The starting design was a nanobody, a single antibody domain that meets its target mainly through three loops, CDR1, CDR2 and CDR3. Its target was an N-terminal domain-containing protein from Sulfurimonas sp., possibly one domain of a longer chain. Nothing here was measured in a laboratory: the structures and the outcomes alike were computed by a model, so whether any of these designs really binds is unknown.

Target sequence: MQTQNNNTTEQRHYRKTVIELYTEAVDKVTSSRLSAQQVSASGNNFTGLNNNILANAQKELGYKSNVWFTEKQMQEQNLVQIDEDNYGVILFSTYLKDIEGTNRKEKALRFYKVFNKDALETIPL

Starting nanobody sequence: QVQLVESGGGLVQAGGSLRLSCAASGSISDDASVGWYRQAPGKQRELVAAIFGPDGIYYADSVKGRFTLSRDNAKNTVYLQMNSLKPEDTAVYYCNVPDEGFYWGQGTQVTVSS

This is the structural model for those sequences.
């Protein structure tokens, strides 16, 4: 999975750290307890927190599809958001991050966006 | 359904130590995310320490170097070793396993006196 690890435009809309976003997501899915299975555009099941973030978003936003696309997958299939102001749903993953002042690495949290199939349309040709 | 029970809280003097436990009643995946949160009176709940997936570890800046998170998957238990405690660490501490059905325990009170 690929992320936009230095995209400051995304953070402009949120003005929050990845940990703040993670904590908010945990609180929200804990309150709703929704867990309906969600699927990536590549056909893989989402699991754990990410699945339940999407189950909650599906219900809240009224989507009928349980299929979600990353920005990369949208580009590969010539898809764009129907609504330009749809900033997607934030999911979480880990990556290896250099420990400052050493040559060692640690796992760190990052976020990335996915978009529901119902929120997407094919780019006109 | 998984139930979580926090234990190990109590009253301790500043500079002291406590070890919190979070025991789960059901199976938890070895790569599940697990977190310790705390909530002081009148404040929002904050993430203190977490394991993200199988081996990503996070500590809030306010506790880094003093708190150590560990997991015993065979016992379905997560521990938070809290050393060099400060009055600012006073809060109810909660564990959470969001990947496994979004469970919170009832919390365990930690009170650090001057």
């Amino acid at each position: 999975m690929q992320t936009q690890n230095n995209n400051t435009t995304e953070q402009r809309h949120y003005r929050k750290t990845v940990i703040e976003l993670y904590t908010e997501a945990v609180d929200k899915v804990t309150s709703s307890r929704l867990s309906a299975q969600q699927v990536s555009a590549s056909g893989n099941n989402f699991t754990g927190l990410n699945n339940n973030i999407l189950a909650n978003a599906q219900k809240e936003l009224g989507y009928k599809s349980n299929v979600w696309f990353t920005e990369k997958q949208m580009q590969e299939q010539n898809l764009v958001q129907i609504d330009e102001d749809n900033y997607g749903v934030i999911l979480f993953s880990t990556y290896l991050k250099d420990i400052e002042g050493t040559n060692r690495k640690e796992k760190a949290l990052r976020f990335y966006k996915v978009f529901n199939k119902d929120a997407l349309e094919t780019i006109p040709l | 359904q998984v139930q979580l029970v926090e234990s190990g809280g109590g009253l301790v003097q500043a500079g002291g130590s406590l070890r919190l436990s979070c025991a789960a009643s059901g199976s938890i995946s070895d790569d599940a995310s697990v977190g310790w949160y705390r909530q002081a009176p009148g404040k929002q709940r904050e993430l203190v320490a977490a394991i993200f997936g199988p081996d990503g570890i996070y500590y809030a800046d306010s506790v880094k170097g003093r708190f150590t998170l560990s997991r015993d998957n065979a016992k379905n238990t997560v521990y938070l070793q809290m050393n060099s405690l400060k009055p600012e660490d006073t809060a109810v501490y909660y564990c959470n396993v969001p990947d496994e059905g979004f469970y919170w325990g009832q919390g365990t009170q930690v009170t650090v006196s001057s």

Residues are numbered sequentially along each chain, not by an antibody scheme. The model could not settle how the starting design sat on the target, so no contact could be assigned to any of its residues. It served as the first baseline, and each mutant was compared with the best design up to that point.

The first mutant carried two substitutions in CDR3, Pro98Thr and Phe102Thr. It was predicted to bind worse than the baseline, which therefore stayed as it was. Neither the old residues nor the two threonines could be placed reliably against the target, so the contacts do not explain the result. Phe102Thr did exchange a large aromatic side chain for a small polar one, a possible loss of greasy surface, but the two substitutions were not separated.

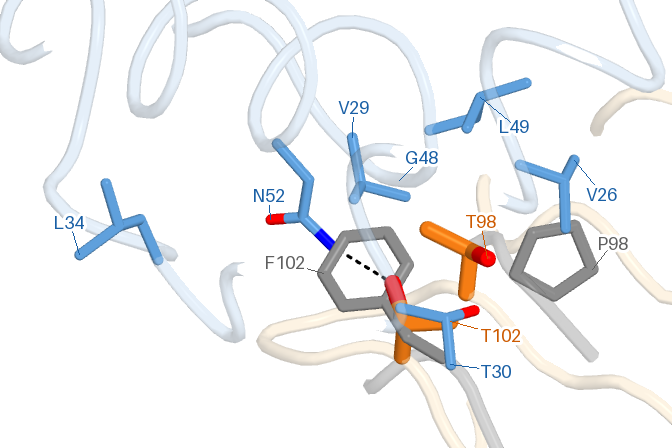
Pro98Thr and Phe102Thr, with the old side chains in gray, the new ones in orange and target residues, including Val26, Val29, Gly48 and Leu49, in blue. In every panel, a dashed line is a polar contact in that particular model; some don't hold up in repeat predictions, and the text doesn't count them.

The next mutant changed one residue of CDR2, Gly56Leu. By the model, it was more likely to bind than the baseline, and Leu56 was carried forward. Gly56 had no assignable contact, whereas Leu56 lay against Lys107, Ala108 and Leu109 of a target strand. Glycine has no side chain to offer; leucine probably helped by giving Ala108 and Leu109 a hydrophobic partner.

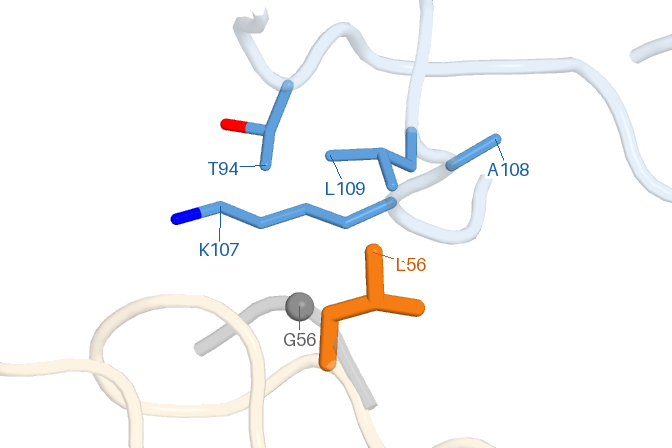
Gly56Leu beside target residues Lys107, Ala108 and Leu109, with Thr94 nearby.

Two CDR3 substitutions were then made together, Glu100Lys and Tyr103Gln. Predicted binding was improved, and both became part of the baseline. The contacts gave little reason for it. Residue 100 had no lasting contact with the target either as glutamate or as lysine, and residue 103 rested against the target's Arg33 both as tyrosine and as glutamine. The gain belongs to the pair, with no way to divide it.

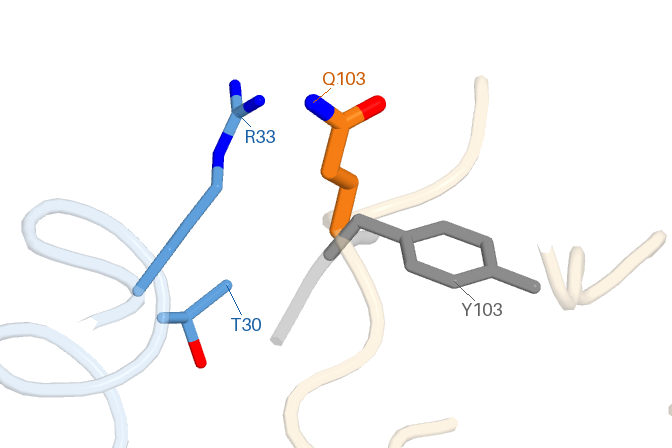
Tyr103Gln beside target residues Thr30 and Arg33.

In CDR2, Phe52Asp and Tyr58Leu were introduced together. The pair was computed to be strongly unfavorable, and the baseline was kept. In that baseline, Phe52 sat against Ile19 and Tyr22 of a target helix and Leu109 of the strand, while Tyr58 also touched Ile19. In the mutant, neither new residue could be placed with any certainty. A charged aspartate is a poor substitute for an aromatic ring among such neighbors, which may account for part of the loss, though Tyr58Leu could have contributed too.

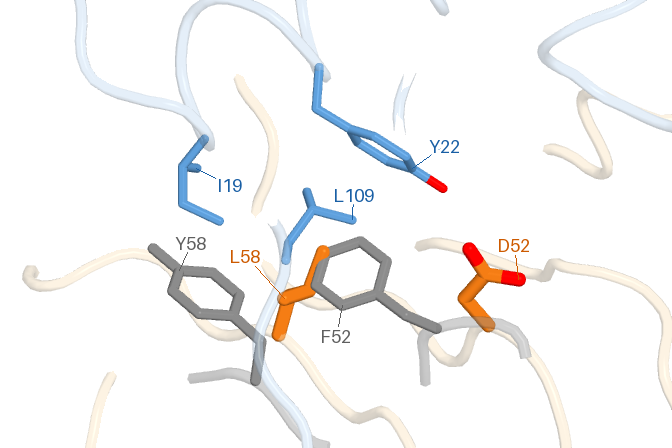
Phe52Asp and Tyr58Leu beside target residues Ile19, Tyr22 and Leu109.

Position 98 in CDR3 was changed again, this time by Pro98Asp alone. The substitution was predicted to be helpful, and Asp98 joined the baseline. Pro98 had lain against the target's Val26. The nanobody shifted on the target, and Asp98 now touched Leu49, its side chain hydrogen-bonding to that residue's backbone. Asp99 and Lys100 each gained a backbone-to-backbone hydrogen bond with Gly48, and Pro54 came to rest on Lys107. In exchange, Tyr37 lost its contact with Thr23, Arg45 its salt bridge with Asp27, and Leu47 its contact with Ile19. Aspartate's side chain can form hydrogen bonds that proline's cannot, which probably favored the new arrangement.

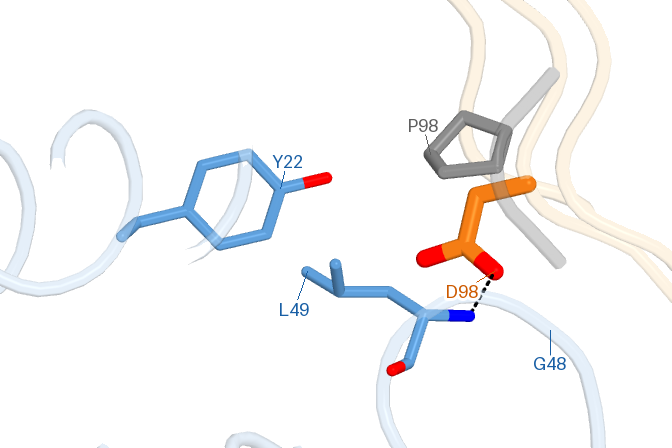
Pro98Asp beside target residues Tyr22, Gly48 and Leu49, with the old binder laid onto the new pose.

Phe52 was next replaced by a smaller hydrophobic residue, Phe52Val. This mutant was far less likely to bind, by the model, and was not carried forward. Phe52 still lay against Ile19, Tyr22 and Leu109 in the baseline, but the model could no longer place residue 52 reliably once it was valine. Valine is hydrophobic but smaller and not aromatic, so it probably filled this site too poorly.

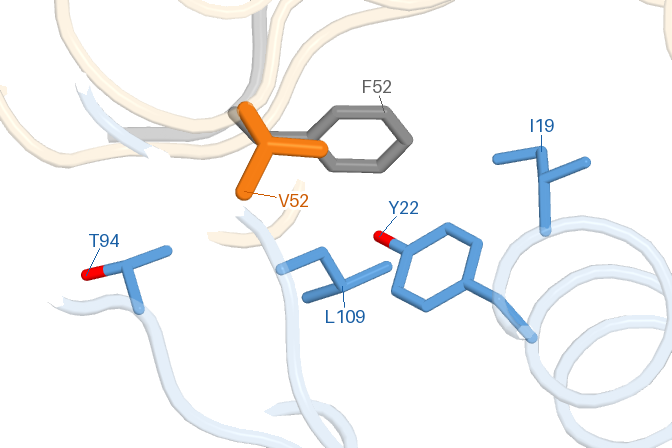
Phe52Val beside target residues Ile19, Tyr22 and Leu109, with Thr94 nearby.

Gly101Asp placed a charged side chain in CDR3. It was predicted to be harmless, leaving the outcome about the same, and the baseline kept its glycine. Both Gly101 and Asp101 made only a light contact with Gly48 in a target loop. With so little interface at this position, a new side chain probably had little to gain or disturb.

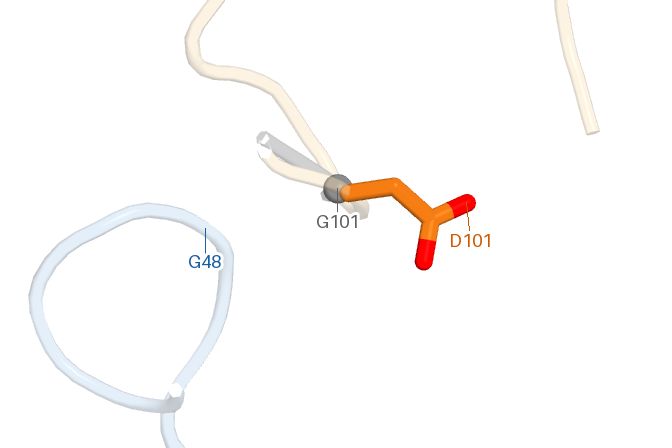
Gly101Asp beside target residue Gly48.

The following mutant joined Pro54Gly in CDR2 to Lys100Pro in CDR3. Predicted binding was greatly reduced, and neither substitution was kept. Pro54 had rested on Lys107, a contact that Gly54 did not hold. Lys100 had paired backbone to backbone with Gly48; Pro100 lay against the target's Asn52 instead. The pose moved, Asp99 lost its own backbone bond with Gly48, and Asp98 bonded to Leu49 through its backbone rather than its side chain. Tyr37 also left Val26, while Leu47 regained Ile19. Proline's backbone is less able to hydrogen-bond, a plausible cause of the disruption, but the pair was not separated here.

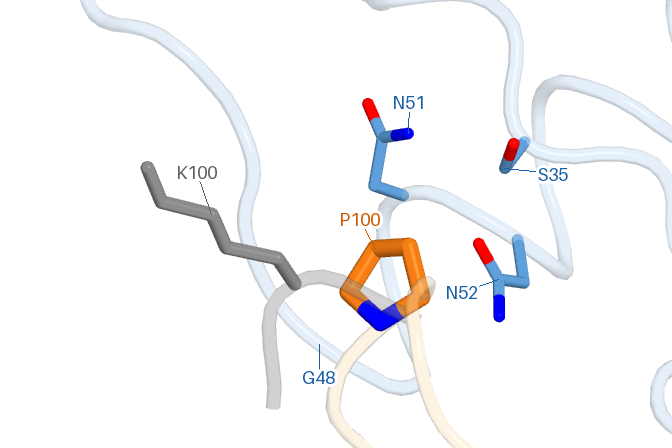
Lys100Pro beside target residues Ser35, Gly48, Asn51 and Asn52, with the old binder laid onto the new pose.

Leu56Glu tested a charged residue in CDR2. It was computed to be unfavorable, so Leu56 remained. Leucine had lain against Lys107, Ala108 and Leu109; glutamate kept only the contact with Ala108, though its side chain gained a hydrogen bond to the backbone of Leu109. Nearby, Asp55 came to touch Glu106 and hydrogen-bonded to the backbone of Lys107. These polar gains apparently did not repay the hydrophobic contact that was lost.

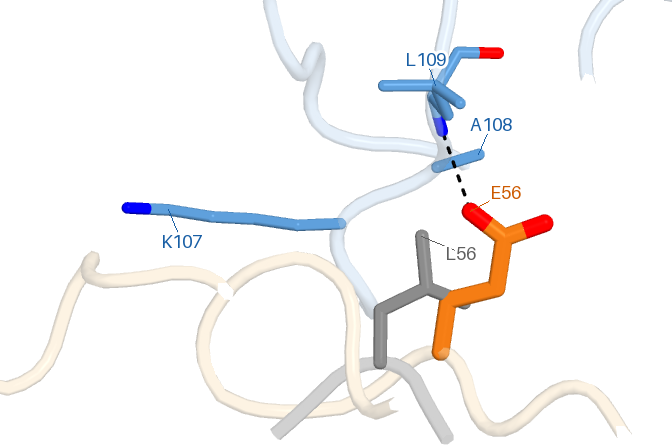
Leu56Glu beside target residues Lys107, Ala108 and Leu109.

Phe52Tyr kept the aromatic ring and added a hydroxyl group. The mutant was predicted to bind far worse, and the baseline was unchanged. Phe52's contacts with Ile19, Tyr22 and Leu109 were replaced by an arrangement the model could not settle. Since the ring was retained, the added polar group was probably what this largely hydrophobic site tolerated poorly.

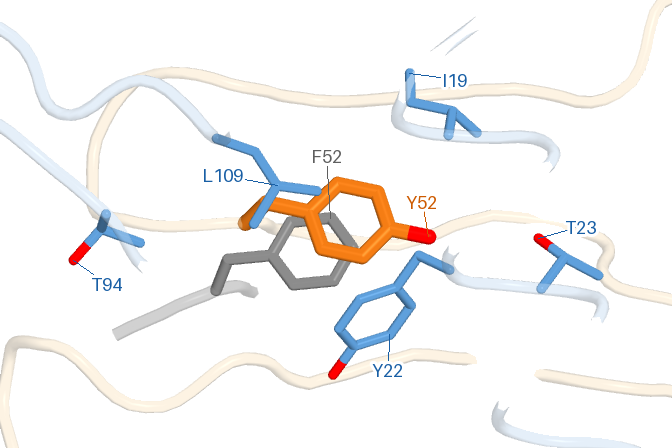
Phe52Tyr beside target residues Ile19, Tyr22 and Leu109, with Thr23 and Thr94 nearby.

Leu56Tyr in CDR2 was combined with Asp99Glu in CDR3. Together they were predicted to be very harmful, and both were dropped. Tyr56 still touched Lys107 and Ala108 but lost Leu109, and Glu99 lacked the backbone bond that Asp99 had made with Gly48. The damage spread: Pro54 left Lys107, Asp98 lost its bond to the backbone of Leu49, and Lys100 lost its bond with Gly48. Tyrosine is bulkier and more polar than leucine, which may have suited the strand less well, but the share of each substitution is unknown.

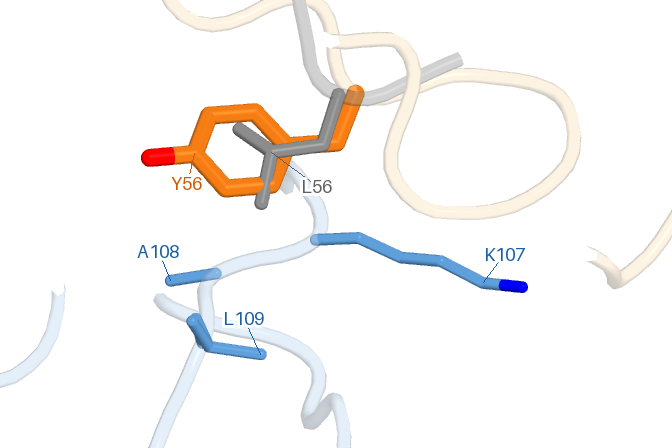
Leu56Tyr beside target residues Lys107, Ala108 and Leu109.

Another double mutant paired Phe52Leu in CDR2 with Phe102Asn in CDR3. It was far less likely to bind, by the model, than the baseline, which stood. Phe52 had its usual contacts with Ile19, Tyr22 and Leu109, while Phe102 lay against Val26, Val29, Gly48 and Leu49. Neither replacement could be placed reliably. Two aromatic rings had been removed from hydrophobic surroundings, a likely source of the loss, though its division between them remains open.

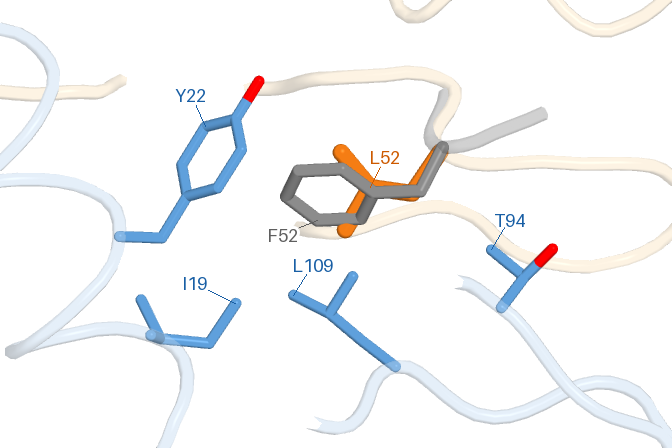
Phe52Leu beside target residues Ile19, Tyr22 and Leu109, with the mutant laid onto the earlier design's pose.

Ser33Asn in CDR1 was then combined with Pro54Gly in CDR2. Predicted binding was improved, and both substitutions entered the baseline. Ser33 had only grazed Tyr22, whereas Asn33 formed a hydrogen bond with it. Gly54 again gave up proline's contact with Lys107, but the backbone of neighboring Gly53 now hydrogen-bonded to that lysine. Asparagine's longer polar side chain offers a plausible reason for the gain at Tyr22, yet the benefit belongs to the pair. The result also shows that Pro54Gly need not be harmful in every combination.

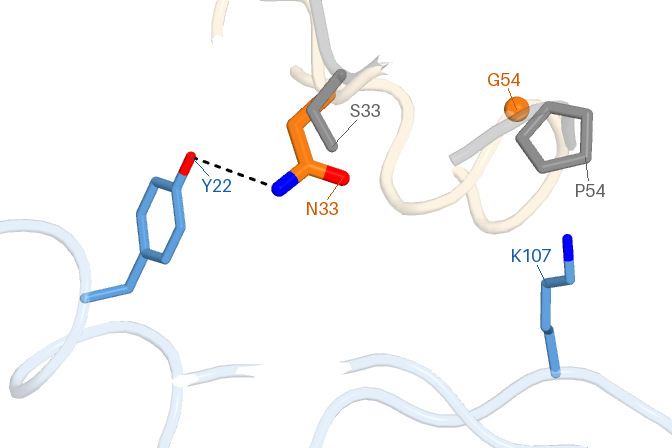
Ser33Asn and Pro54Gly beside target residues Tyr22 and Lys107.

Phe52Tyr was tried again on this new baseline. It was once more computed to be strongly unfavorable, and Phe52 was retained. This time the pose held, and Tyr52 kept the contacts with Ile19, Tyr22 and Leu109. The visible change lay next door, where Leu56 lost Ala108 and Leu109. The hydroxyl's polarity is again a plausible cause, but the contacts only partly account for so large an effect.

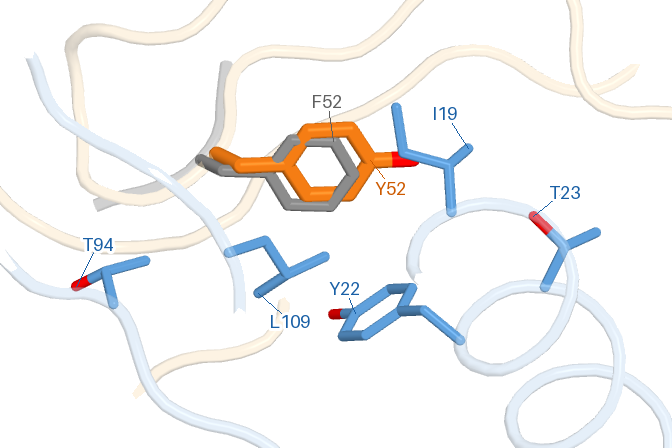
Phe52Tyr on the updated baseline, beside target residues Ile19, Tyr22 and Leu109, with Thr23 and Thr94 nearby.

Two neighboring aspartates in CDR3 were replaced together, Asp98Trp and Asp99Thr. The mutant was predicted to bind far worse, and neither change was kept. Asp98 had hydrogen-bonded to Tyr22 and to the backbone of Leu49. Trp98 instead spread over Val26, Val29, Gly48, Leu49 and Asn52, with a hydrogen bond to Asn52, while Thr99 touched Gly48 only lightly and lost Asp99's backbone bond. The pose shifted: Phe102 gained Thr30, but Tyr37 lost Val26, and the backbone bonds from Gly53 to Lys107 and from Lys100 to Gly48 disappeared. More contact from one large side chain apparently did not make up for the lost hydrogen bonds.

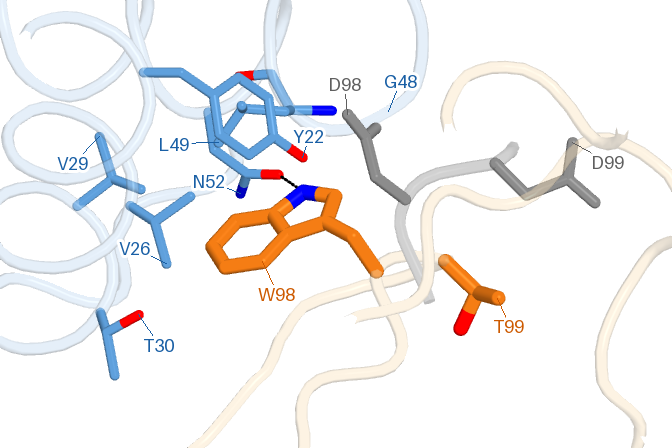
Asp98Trp and Asp99Thr beside target residues including Tyr22, Val26, Gly48, Leu49 and Asn52.

Lys100Asp reversed the charge at a CDR3 position. Predicted binding was essentially unchanged, and the baseline kept its lysine. Both residues made the same backbone-to-backbone hydrogen bond with Gly48. Because that bond does not use the side chain, the switch from positive to negative probably mattered little.

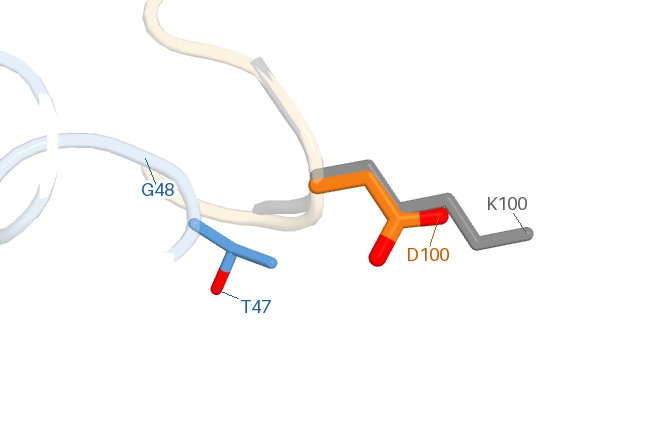
Lys100Asp beside target residues Thr47 and Gly48.

The best design overall was therefore the baseline set by Ser33Asn and Pro54Gly, which also carried Gly56Leu, Glu100Lys, Tyr103Gln and Pro98Asp. It was predicted to bind far better than the starting design, and the model placed it on the target with confidence.

Best design sequence: QVQLVESGGGLVQAGGSLRLSCAASGSISDDANVGWYRQAPGKQRELVAAIFGGDLIYYADSVKGRFTLSRDNAKNTVYLQMNSLKPEDTAVYYCNVDDKGFQWGQGTQVTVSS

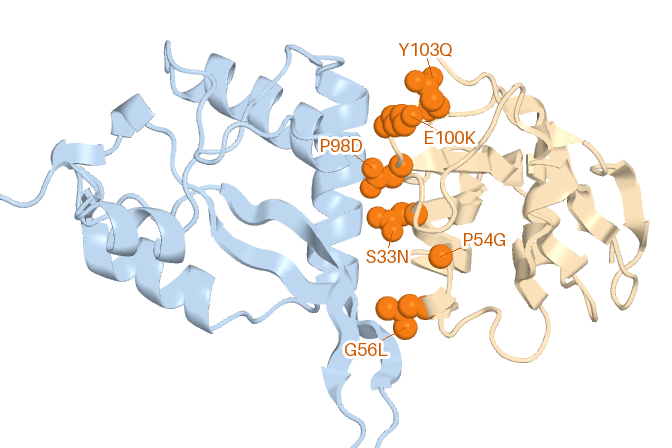
The whole complex, with the target in pale blue, the nanobody in pale orange and the side chains that differ from the starting design as orange spheres.

Taken together, the predictions favored a binder that set hydrophobic side chains against this target's helices and strand and secured them with a few well-placed hydrogen bonds. Position 52 was the most demanding. Phenylalanine met Ile19, Tyr22 and Leu109, and valine and tyrosine were each far worse alone, as were aspartate and leucine in company with other changes. Position 56 favored leucine against Lys107, Ala108 and Leu109; glycine and glutamate did worse, as did tyrosine when paired with Asp99Glu. Phe102, against Val26, Val29, Gly48 and Leu49, also appeared worth keeping, though it was replaced only alongside other residues.

Polar groups were favored where they had a definite partner. Aspartate at 98 improved on proline and reached Tyr22 and the backbone of Leu49, while asparagine at 33 reached Tyr22 in a favorable pair. At 99 and 100, the backbone bonds with Gly48 seemed to matter: lysine and aspartate were interchangeable at 100, but proline there came with a large predicted loss in a double mutant. Position 101 accepted glycine or aspartate. The predictions advised against putting polar or undersized side chains at 52, charge at 56, or bulk at 98 at the cost of its hydrogen bonds, with the last point less certain because Asp99 changed at the same time.